Side-chain variation at an antibody interface with the small subunit of exodeoxyribonuclease 7

The target, the exodeoxyribonuclease 7 small subunit of Bradyrhizobium sp., has the sequence: MADNTVADVKKLSFERAIEELESIVKRLEDGKVPLEESVTIYERGEALKRRCEELLRQAEARVEKITTDASGRATGTAPLDVQ

The starting binder is an antibody Fv: VH: QVQLVQSGAEVKKPGSSVKVSCKASGGTFRDIAAHWVRQAPGQGLEWMGGISTYFDTTDYNQRFKGRVTITADESTSTAYMELSSLRSEDTAVYYCARRGDGGFVAGVMYYWGQGTLVTVSS VL: DIVMTQTPLSLSVTPGQPASISCRSSQSLPPNDILVRRHWYLQKPGQSPQLLIYFVTFRASGVPDRFSGSGSGTDFTLKISRVEAEDVGVYYCMQKGLRTYTFGQGTKLEIK

Predicted complex (target, then binder):
Amino acid sequence: MADNTVADVKKLSFERAIEELESIVKRLEDGKVPLEESVTIYERGEALKRRCEELLRQAEARVEKITTDASGRATGTAPLDVQ
Amino acid sequence: QVQLVQSGAEVKKPGSSVKVSCKASGGTFRDIAAHWVRQAPGQGLEWMGGISTYFDTTDYNQRFKGRVTITADESTSTAYMELSSLRSEDTAVYYCARRGDGGFVAGVMYYWGQGTLVTVSS
Amino acid sequence: DIVMTQTPLSLSVTPGQPASISCRSSQSLPPNDILVRRHWYLQKPGQSPQLLIYFVTFRASGVPDRFSGSGSGTDFTLKISRVEAEDVGVYYCMQKGLRTYTFGQGTKLEIK
Repeated sequence: MADNTVADVKKLSFERAIEELESIVKRLEDGKVPLEESVTIYERGEALKRRCEELLRQAEARVEKITTDASGRATGTAPLDVQ
Repeated sequence: QVQLVQSGAEVKKPGSSVKVSCKASGGTFRDIAAHWVRQAPGQGLEWMGGISTYFDTTDYNQRFKGRVTITADESTSTAYMELSSLRSEDTAVYYCARRGDGGFVAGVMYYWGQGTLVTVSS
Repeated sequence: DIVMTQTPLSLSVTPGQPASISCRSSQSLPPNDILVRRHWYLQKPGQSPQLLIYFVTFRASGVPDRFSGSGSGTDFTLKISRVEAEDVGVYYCMQKGLRTYTFGQGTKLEIK
């Protein structure tokens, strides 16, 4: 059950992961989460946070590779459009 | 690609209300994630609030003390901002902005409308 | 309430010279908090704002590589390696928190 609750997080785009994370945090702050759901919601929030951080880290690494590859020297950074 | 078109300029009297619309075209998303930002003459940008129809949430800048109401209509891809109890210092250009199409730009104010001048004068 | 402080508020730059604009958040947060995100916008004369840099360092589509962003913690910086005439306008930093979006006061860049 807990695995099913967070299993799809690894498939989420940054857009959906960060929006859902923000929604969860707002609900927790506002006290709008039933007690019986709170552990599940917290676990999903932590999984979403890790997903967001991983996607950002991957995007940063790809930009660095692009900007150093052509000449072996840093030439700049390029816009990144990562799903 | 995506265009945001806002309703036209308005002249209002103090104490009245104004409702500005912002229609998106060229996009494929049904849900709306929109923000309103105003700019008084010669001044900087001030965030007023935002709405997400996907999460059914609305957030407001507390400086407006409940005078602002933001709504959206997914069927027309239109966001609205209503500012009540207008004062002369509410004279400003009101911009709408929406998130980008996906990836990392989805979480930012990427597309901007042309702005709507609202003049409040007695 | 969060305050975003830009320095300087005005720049007059000879074409081809570098420029640097700093932004400081009054909010004391750990570095790399994913729920707090920081961006730069440019408003050219007579135009709507446009996204310039997002997530501190990423250039938006179509932004020349002479623009770069850096920073961590409460401080972040926009640099222009060689200012050109088309760069005139007002630069705004912005911090997105969970529920609020806060712009800096703006930095007007002029060519001299």

The site is mainly helical. One target stretch presents hydrophobic Phe14, Ile18, Leu21 and Val25 among charged residues, including Glu15, Glu19, Glu22 and Lys26, while a second contributes Leu56, Ala59 and Val63. Binder residues are marked heavy or light, unmarked residues belong to the target, and numbering is sequential along each chain. All structures here are modeled, and every effect on binding is a prediction. Each step modifies the best design so far, called the parent.

The predicted interaction with the target probably suffers in the light Tyr54→Pro variant. This framework position only grazes Leu80 with either residue, so direct contact explains little. Proline may disturb the backbone leading into CDR-L2, where neighboring light Phe55 loses its packing against Leu56. The starting design remains the parent.

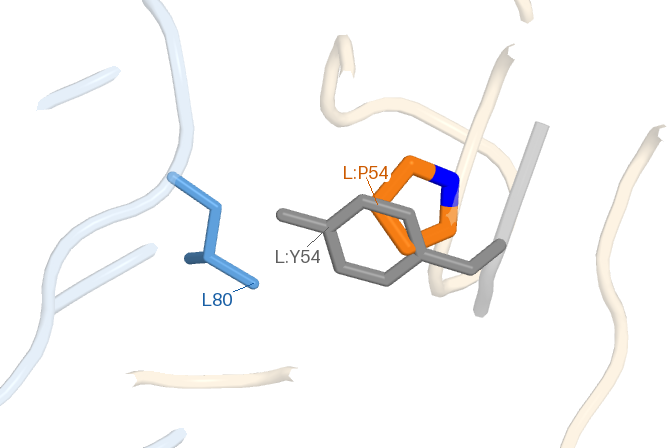
Light Tyr54→Pro beside Leu80, with the old side chain in gray, the new one in orange and target residues in blue. The close-ups each come from a single predicted structure, whose polar contacts are dashed; the text follows the consensus of the predictions, so the two can differ.

Given heavy Phe55→Trp, the binder is expected to bind slightly better. Both rings lie against Glu19, Glu20 and Ser23 from CDR-H2. With no new partner involved, the larger indole may simply cover this part of the helix more fully. The variant becomes the parent.

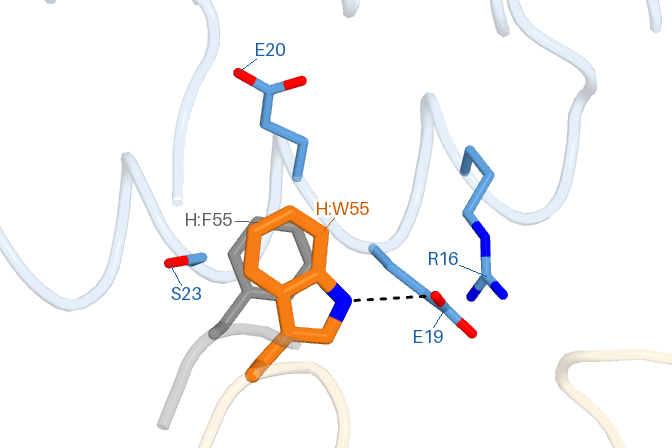
Heavy Phe55→Trp with target Arg16, Glu19, Glu20 and Ser23.

For light Arg99→Gly, the prediction is weaker binding. The CDR-L3 arginine rests on Lys26, hydrogen-bonds to its backbone and forms salt bridges with Glu29 and Asp30. Glycine sustains none of these contacts, and the binder shifts on the target. Either the missing side chain or a more flexible loop could be responsible, and the mutation is dropped.

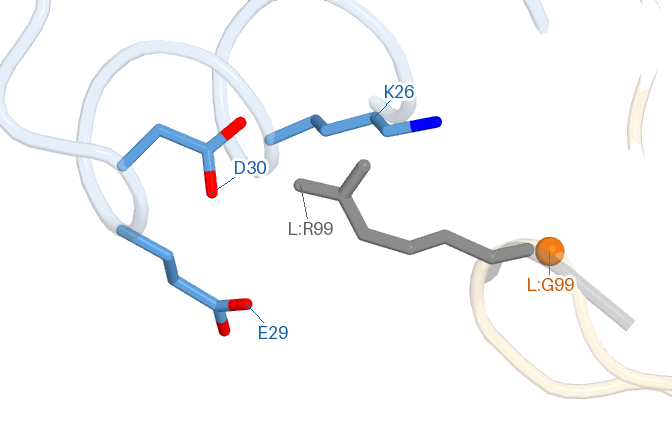
Light Arg99→Gly with target Lys26, Glu29 and Asp30.

The modeled interaction is essentially unaffected by heavy Gly103→Asn. In CDR-H3, glycine only brushes Phe14 and Glu15, whereas asparagine makes a backbone hydrogen bond to Asp81. Lost light-chain packing on Ile18, Leu56 and Ala59 may offset this bond. The parent is retained.

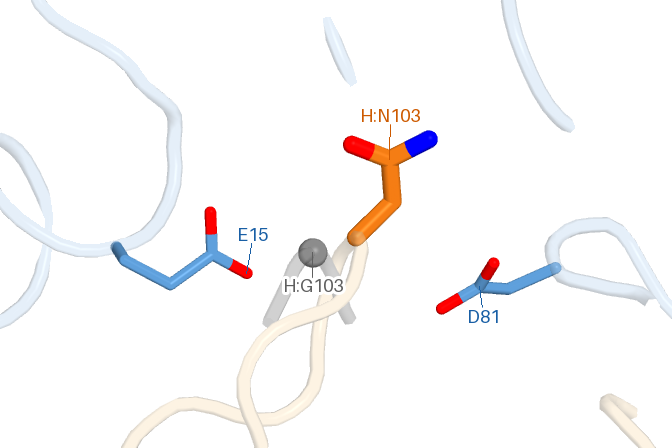
Heavy Gly103→Asn with target Glu15 and Asp81.

With heavy Arg99→Asn, the binder is predicted to bind much as before. This CDR-H3 arginine pairs with Glu15 but also sits near positively charged Arg16, while asparagine makes no lasting contact. Removing an attraction and a repulsion together plausibly leaves little net change, and the arginine stays.

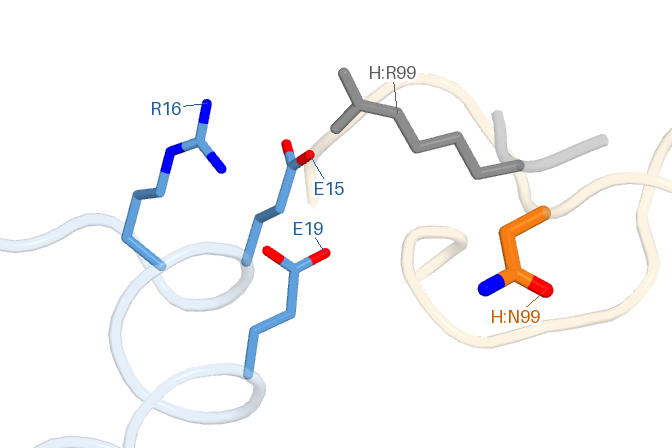
Heavy Arg99→Asn with target Glu15, Arg16 and Glu19.

For heavy Phe104→Met, the computed result is no real difference. The CDR-H3 phenylalanine occupies a hydrophobic patch formed by Phe14, Leu55, Leu56, Ala59, Leu80 and Val82. Methionine keeps Phe14, Leu56 and Val82 and adds a main-chain hydrogen bond with Val82. A flexible nonpolar chain seems an adequate substitute for the ring, but it is not carried forward.

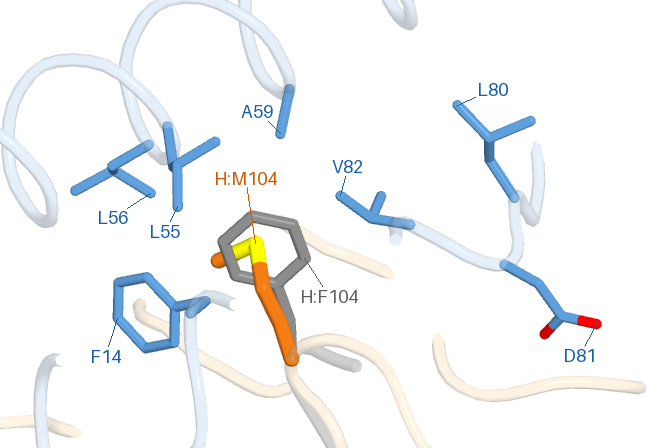
Heavy Phe104→Met among target Phe14, Leu55, Leu56, Ala59, Leu80 and Val82.

The predicted interaction suffers with light Ile34→Tyr. From CDR-L1, isoleucine spans both helical stretches, touching Phe14, Ile18, Cys52 and Leu56. Tyrosine gives up Phe14, reaches Lys49 and Glu53, and hydrogen-bonds to the Lys49 backbone. Other light-chain residues lose packing on Ile18, Val25 and Leu56, which suggests that the bulky ring unsettles the surrounding fit. Isoleucine is kept.

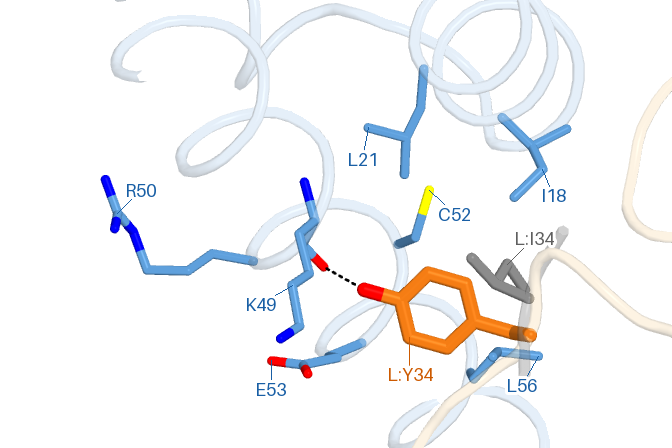
Light Ile34→Tyr with target Ile18, Lys49, Cys52, Glu53 and Leu56.

If the binder receives heavy Arg99→Tyr/heavy Ala106→Leu, it is expected to bind less well. Tyrosine forfeits the Glu15 salt bridge and scarcely reaches Glu19, while leucine sits against Glu15 as alanine did. Elsewhere, packing on Phe14 and Leu56 thins. Since asparagine was tolerated at heavy position 99, added bulk in CDR-H3 is a likelier cause than lost charge, although neither mutation can be blamed alone. Both are discarded.

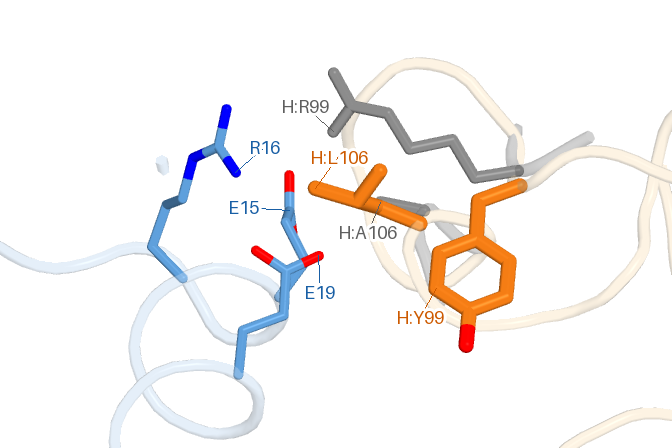
Heavy Arg99→Tyr/heavy Ala106→Leu with target Glu15, Arg16 and Glu19.

For light Leu98→Trp, the prediction is far weaker binding. The CDR-L3 leucine fits against Glu22, Val25 and Lys26. Tryptophan trades Glu22 for Glu29, and light Arg37 loses both its Glu22 salt bridge and its contact with Ile18. The indole appears too large to sit here without rearranging the interface, so leucine remains.

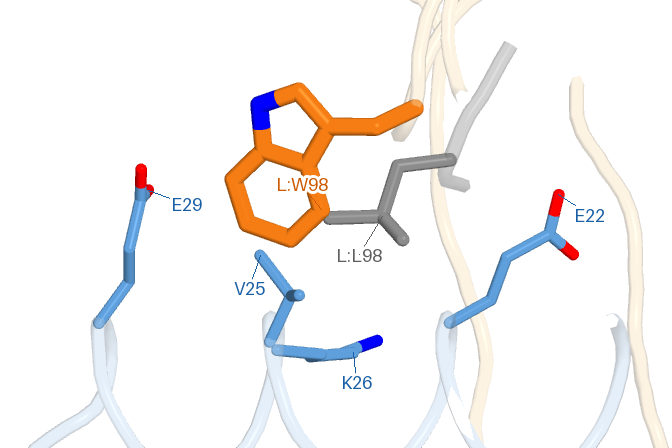
Light Leu98→Trp with target Glu22, Val25, Lys26 and Glu29.

The modeled interaction is little changed by heavy Trp55→Ser/light Phe58→Tyr. Serine hydrogen-bonds to Glu19 but no longer covers Glu20 and Ser23. In CDR-L2, tyrosine hydrogen-bonds to Glu60 and still touches Leu80, but leaves Leu56, Ala59 and Val63. Both positions exchange packing for a polar bond, and their separate effects are unresolved. The parent stands.

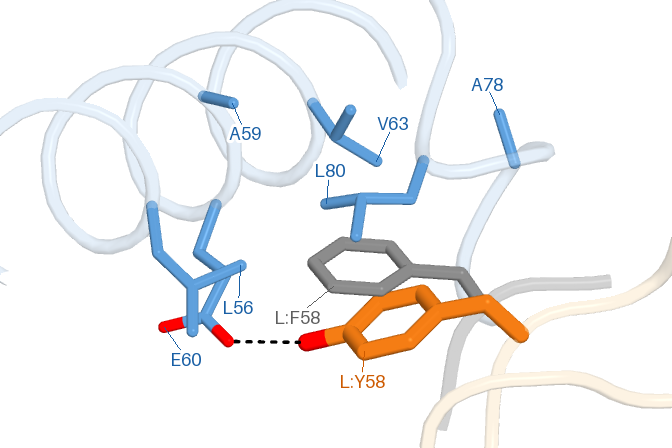
Light Phe58→Tyr with target Leu56, Ala59, Glu60, Val63 and Leu80.

Given heavy Ala106→Tyr/light Arg99→Tyr, the binder is expected to bind about equally well. The heavy tyrosine retains the Glu15 contact and adds packing and a hydrogen bond at Glu19. The light tyrosine stays against Lys26 and replaces the salt bridges to Glu29 and Asp30 with hydrogen bonds. Any gain may be canceled as light Ile34 parts from Phe14, Ile18 and Leu56. Neither mutation is kept.

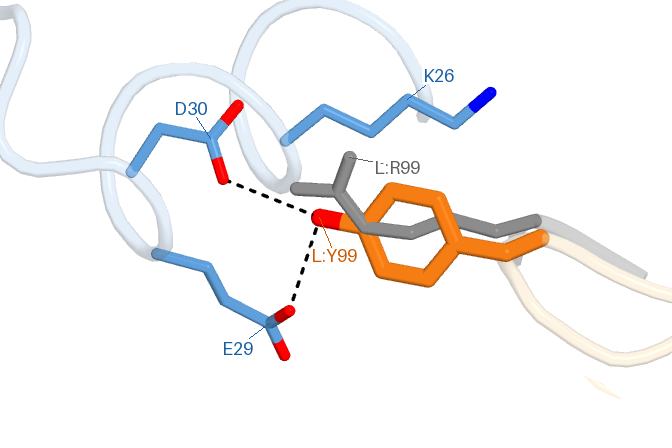
Light Arg99→Tyr with target Lys26, Glu29 and Asp30.

For heavy Phe104→Leu, the computed result is a slight improvement. Leucine holds Phe14, Leu56 and Ala59 while releasing Leu55, Leu80 and Val82, and light Leu35 gains contact with Glu22. These contacts do not readily explain the benefit, though a compact branched chain may settle more easily between the helices. This variant becomes the parent.

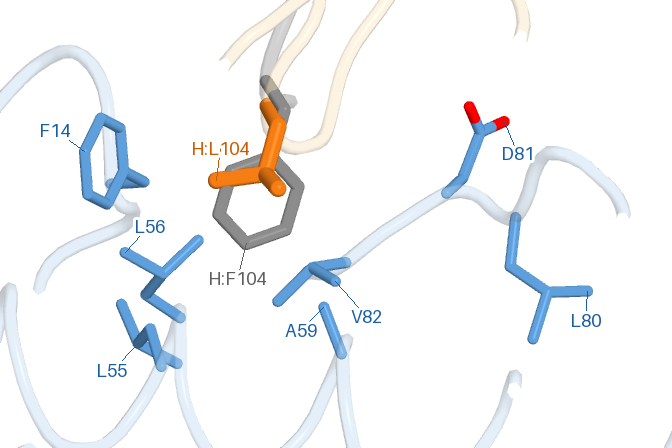
Heavy Phe104→Leu among target Phe14, Leu55, Leu56, Ala59, Leu80 and Val82.

The predicted interaction is largely unaffected by light Arg37→Gln/light Arg99→Ser. Glutamine in CDR-L1 only skims Ile18 and Glu22, serine hardly meets Lys26, and the arginines' salt bridges to Glu22, Glu29 and Asp30 disappear. Those bridges may contribute little once the cost of taking charges out of water is counted. The earlier glycine penalty could therefore owe more to flexibility than to charge. The parent keeps both arginines.

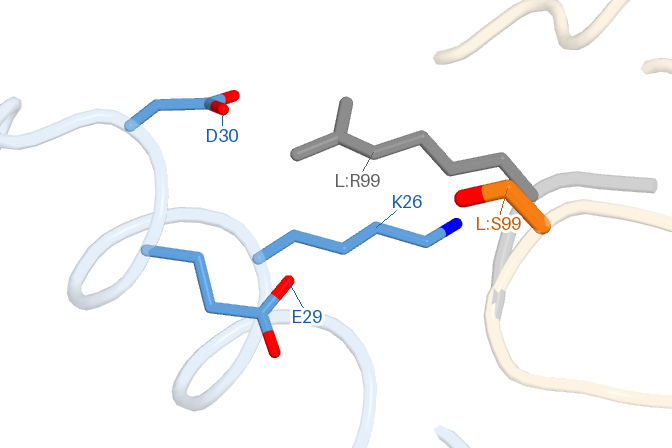
Light Arg99→Ser with target Lys26, Glu29 and Asp30.

With heavy Gly107→Val/light Gly97→Tyr, the binder is predicted to bind better. The glycines make only glancing contact, with Glu15 and Glu22 respectively. Valine in CDR-H3 now nestles against Phe14, Glu15, Ile18 and Glu19, and tyrosine in CDR-L3 hydrogen-bonds to Glu29. Filling unused space apparently outweighs losses that include the salt bridge from heavy Asp59 to Lys26. The credit cannot be divided, and both mutations enter the parent.

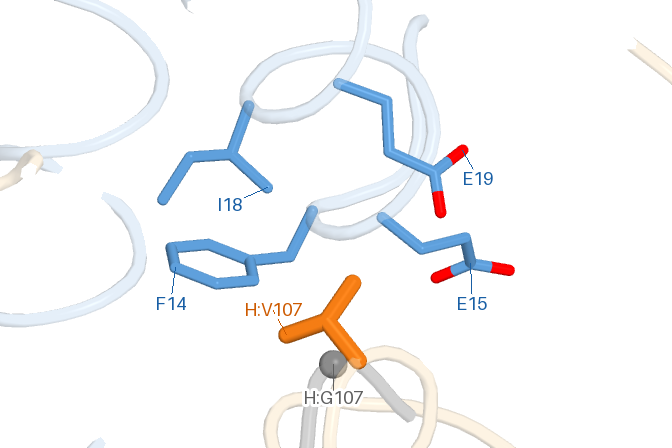
Heavy Gly107→Val with target Phe14, Glu15, Ile18 and Glu19.

The modeled interaction stays about the same with light Ser61→Lys. Either CDR-L2 residue lies against Asp81 and hydrogen-bonds to it through the binder's backbone. That bond needs no particular side chain, and lysine adds no salt bridge, which may explain the indifference. Serine is retained.

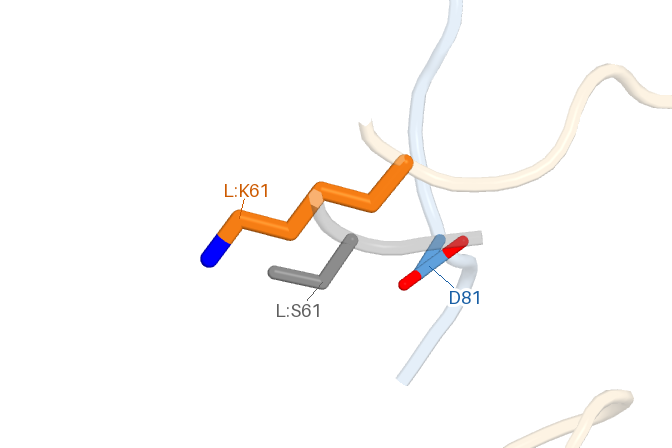
Light Ser61→Lys beside target Asp81.

If given heavy Trp55→Tyr, the binder is expected to bind much as the parent does. Tryptophan here covers Glu19 and Glu20 and hydrogen-bonds to Glu19, whereas tyrosine keeps only the Glu19 packing. The binder shifts, losing the salt bridge from heavy Asp31 to Arg16 and gaining one from heavy Arg99 to Glu15, perhaps an even exchange. Tryptophan stays.

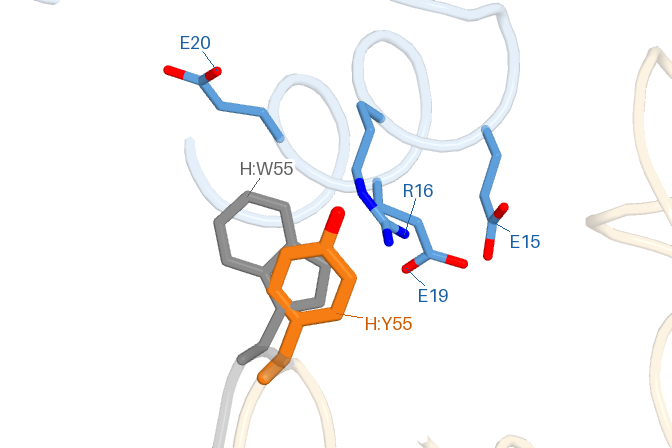
Heavy Trp55→Tyr with target Glu15, Arg16, Glu19 and Glu20.

The best design of the series carries heavy Phe55→Trp/heavy Phe104→Leu/heavy Gly107→Val/light Gly97→Tyr. Its interface is modeled with confidence, and it is predicted to bind far better than the start.

Its sequence is: VH: QVQLVQSGAEVKKPGSSVKVSCKASGGTFRDIAAHWVRQAPGQGLEWMGGISTYWDTTDYNQRFKGRVTITADESTSTAYMELSSLRSEDTAVYYCARRGDGGLVAVVMYYWGQGTLVTVSS VL: DIVMTQTPLSLSVTPGQPASISCRSSQSLPPNDILVRRHWYLQKPGQSPQLLIYFVTFRASGVPDRFSGSGSGTDFTLKISRVEAEDVGVYYCMQKYLRTYTFGQGTKLEIK

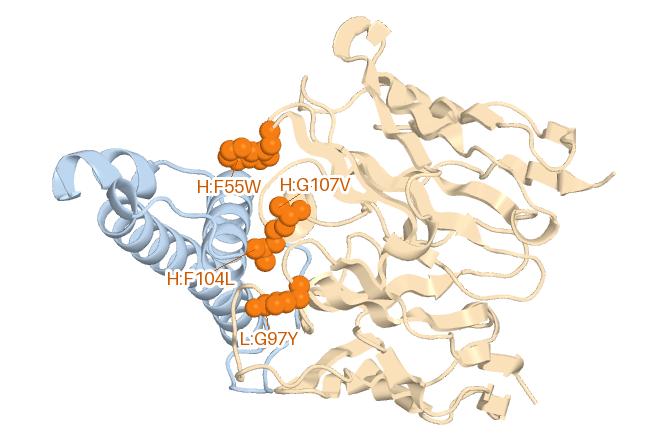
The whole final complex, with the target in pale blue, the binder in pale orange and side chains that differ from the start as orange spheres.

The predictions favor a binder that covers the target's hydrophobic helical surface with medium-sized aliphatic side chains. Heavy Leu104, heavy Val107 and light Ile34 serve the patch around Phe14, Ile18 and Leu56, flanked by aromatic light Phe55 and light Phe58, while light Leu35 and light Leu98 cover Val25. Heavy Val107 is favored as a pair with light Tyr97, which offers Glu29 a hydrogen bond. Over Glu19 and Glu20, heavy position 55 slightly prefers tryptophan to phenylalanine but also accepts tyrosine.

Charge appears less decisive at the positions tested, since several salt bridges can be surrendered at little predicted cost, and added hydrogen bonds do not reliably help. The models advise against large aromatics at light position 34 and especially light position 98, glycine at light position 99, the combination of heavy Tyr99 with heavy Leu106, and probably proline at light position 54.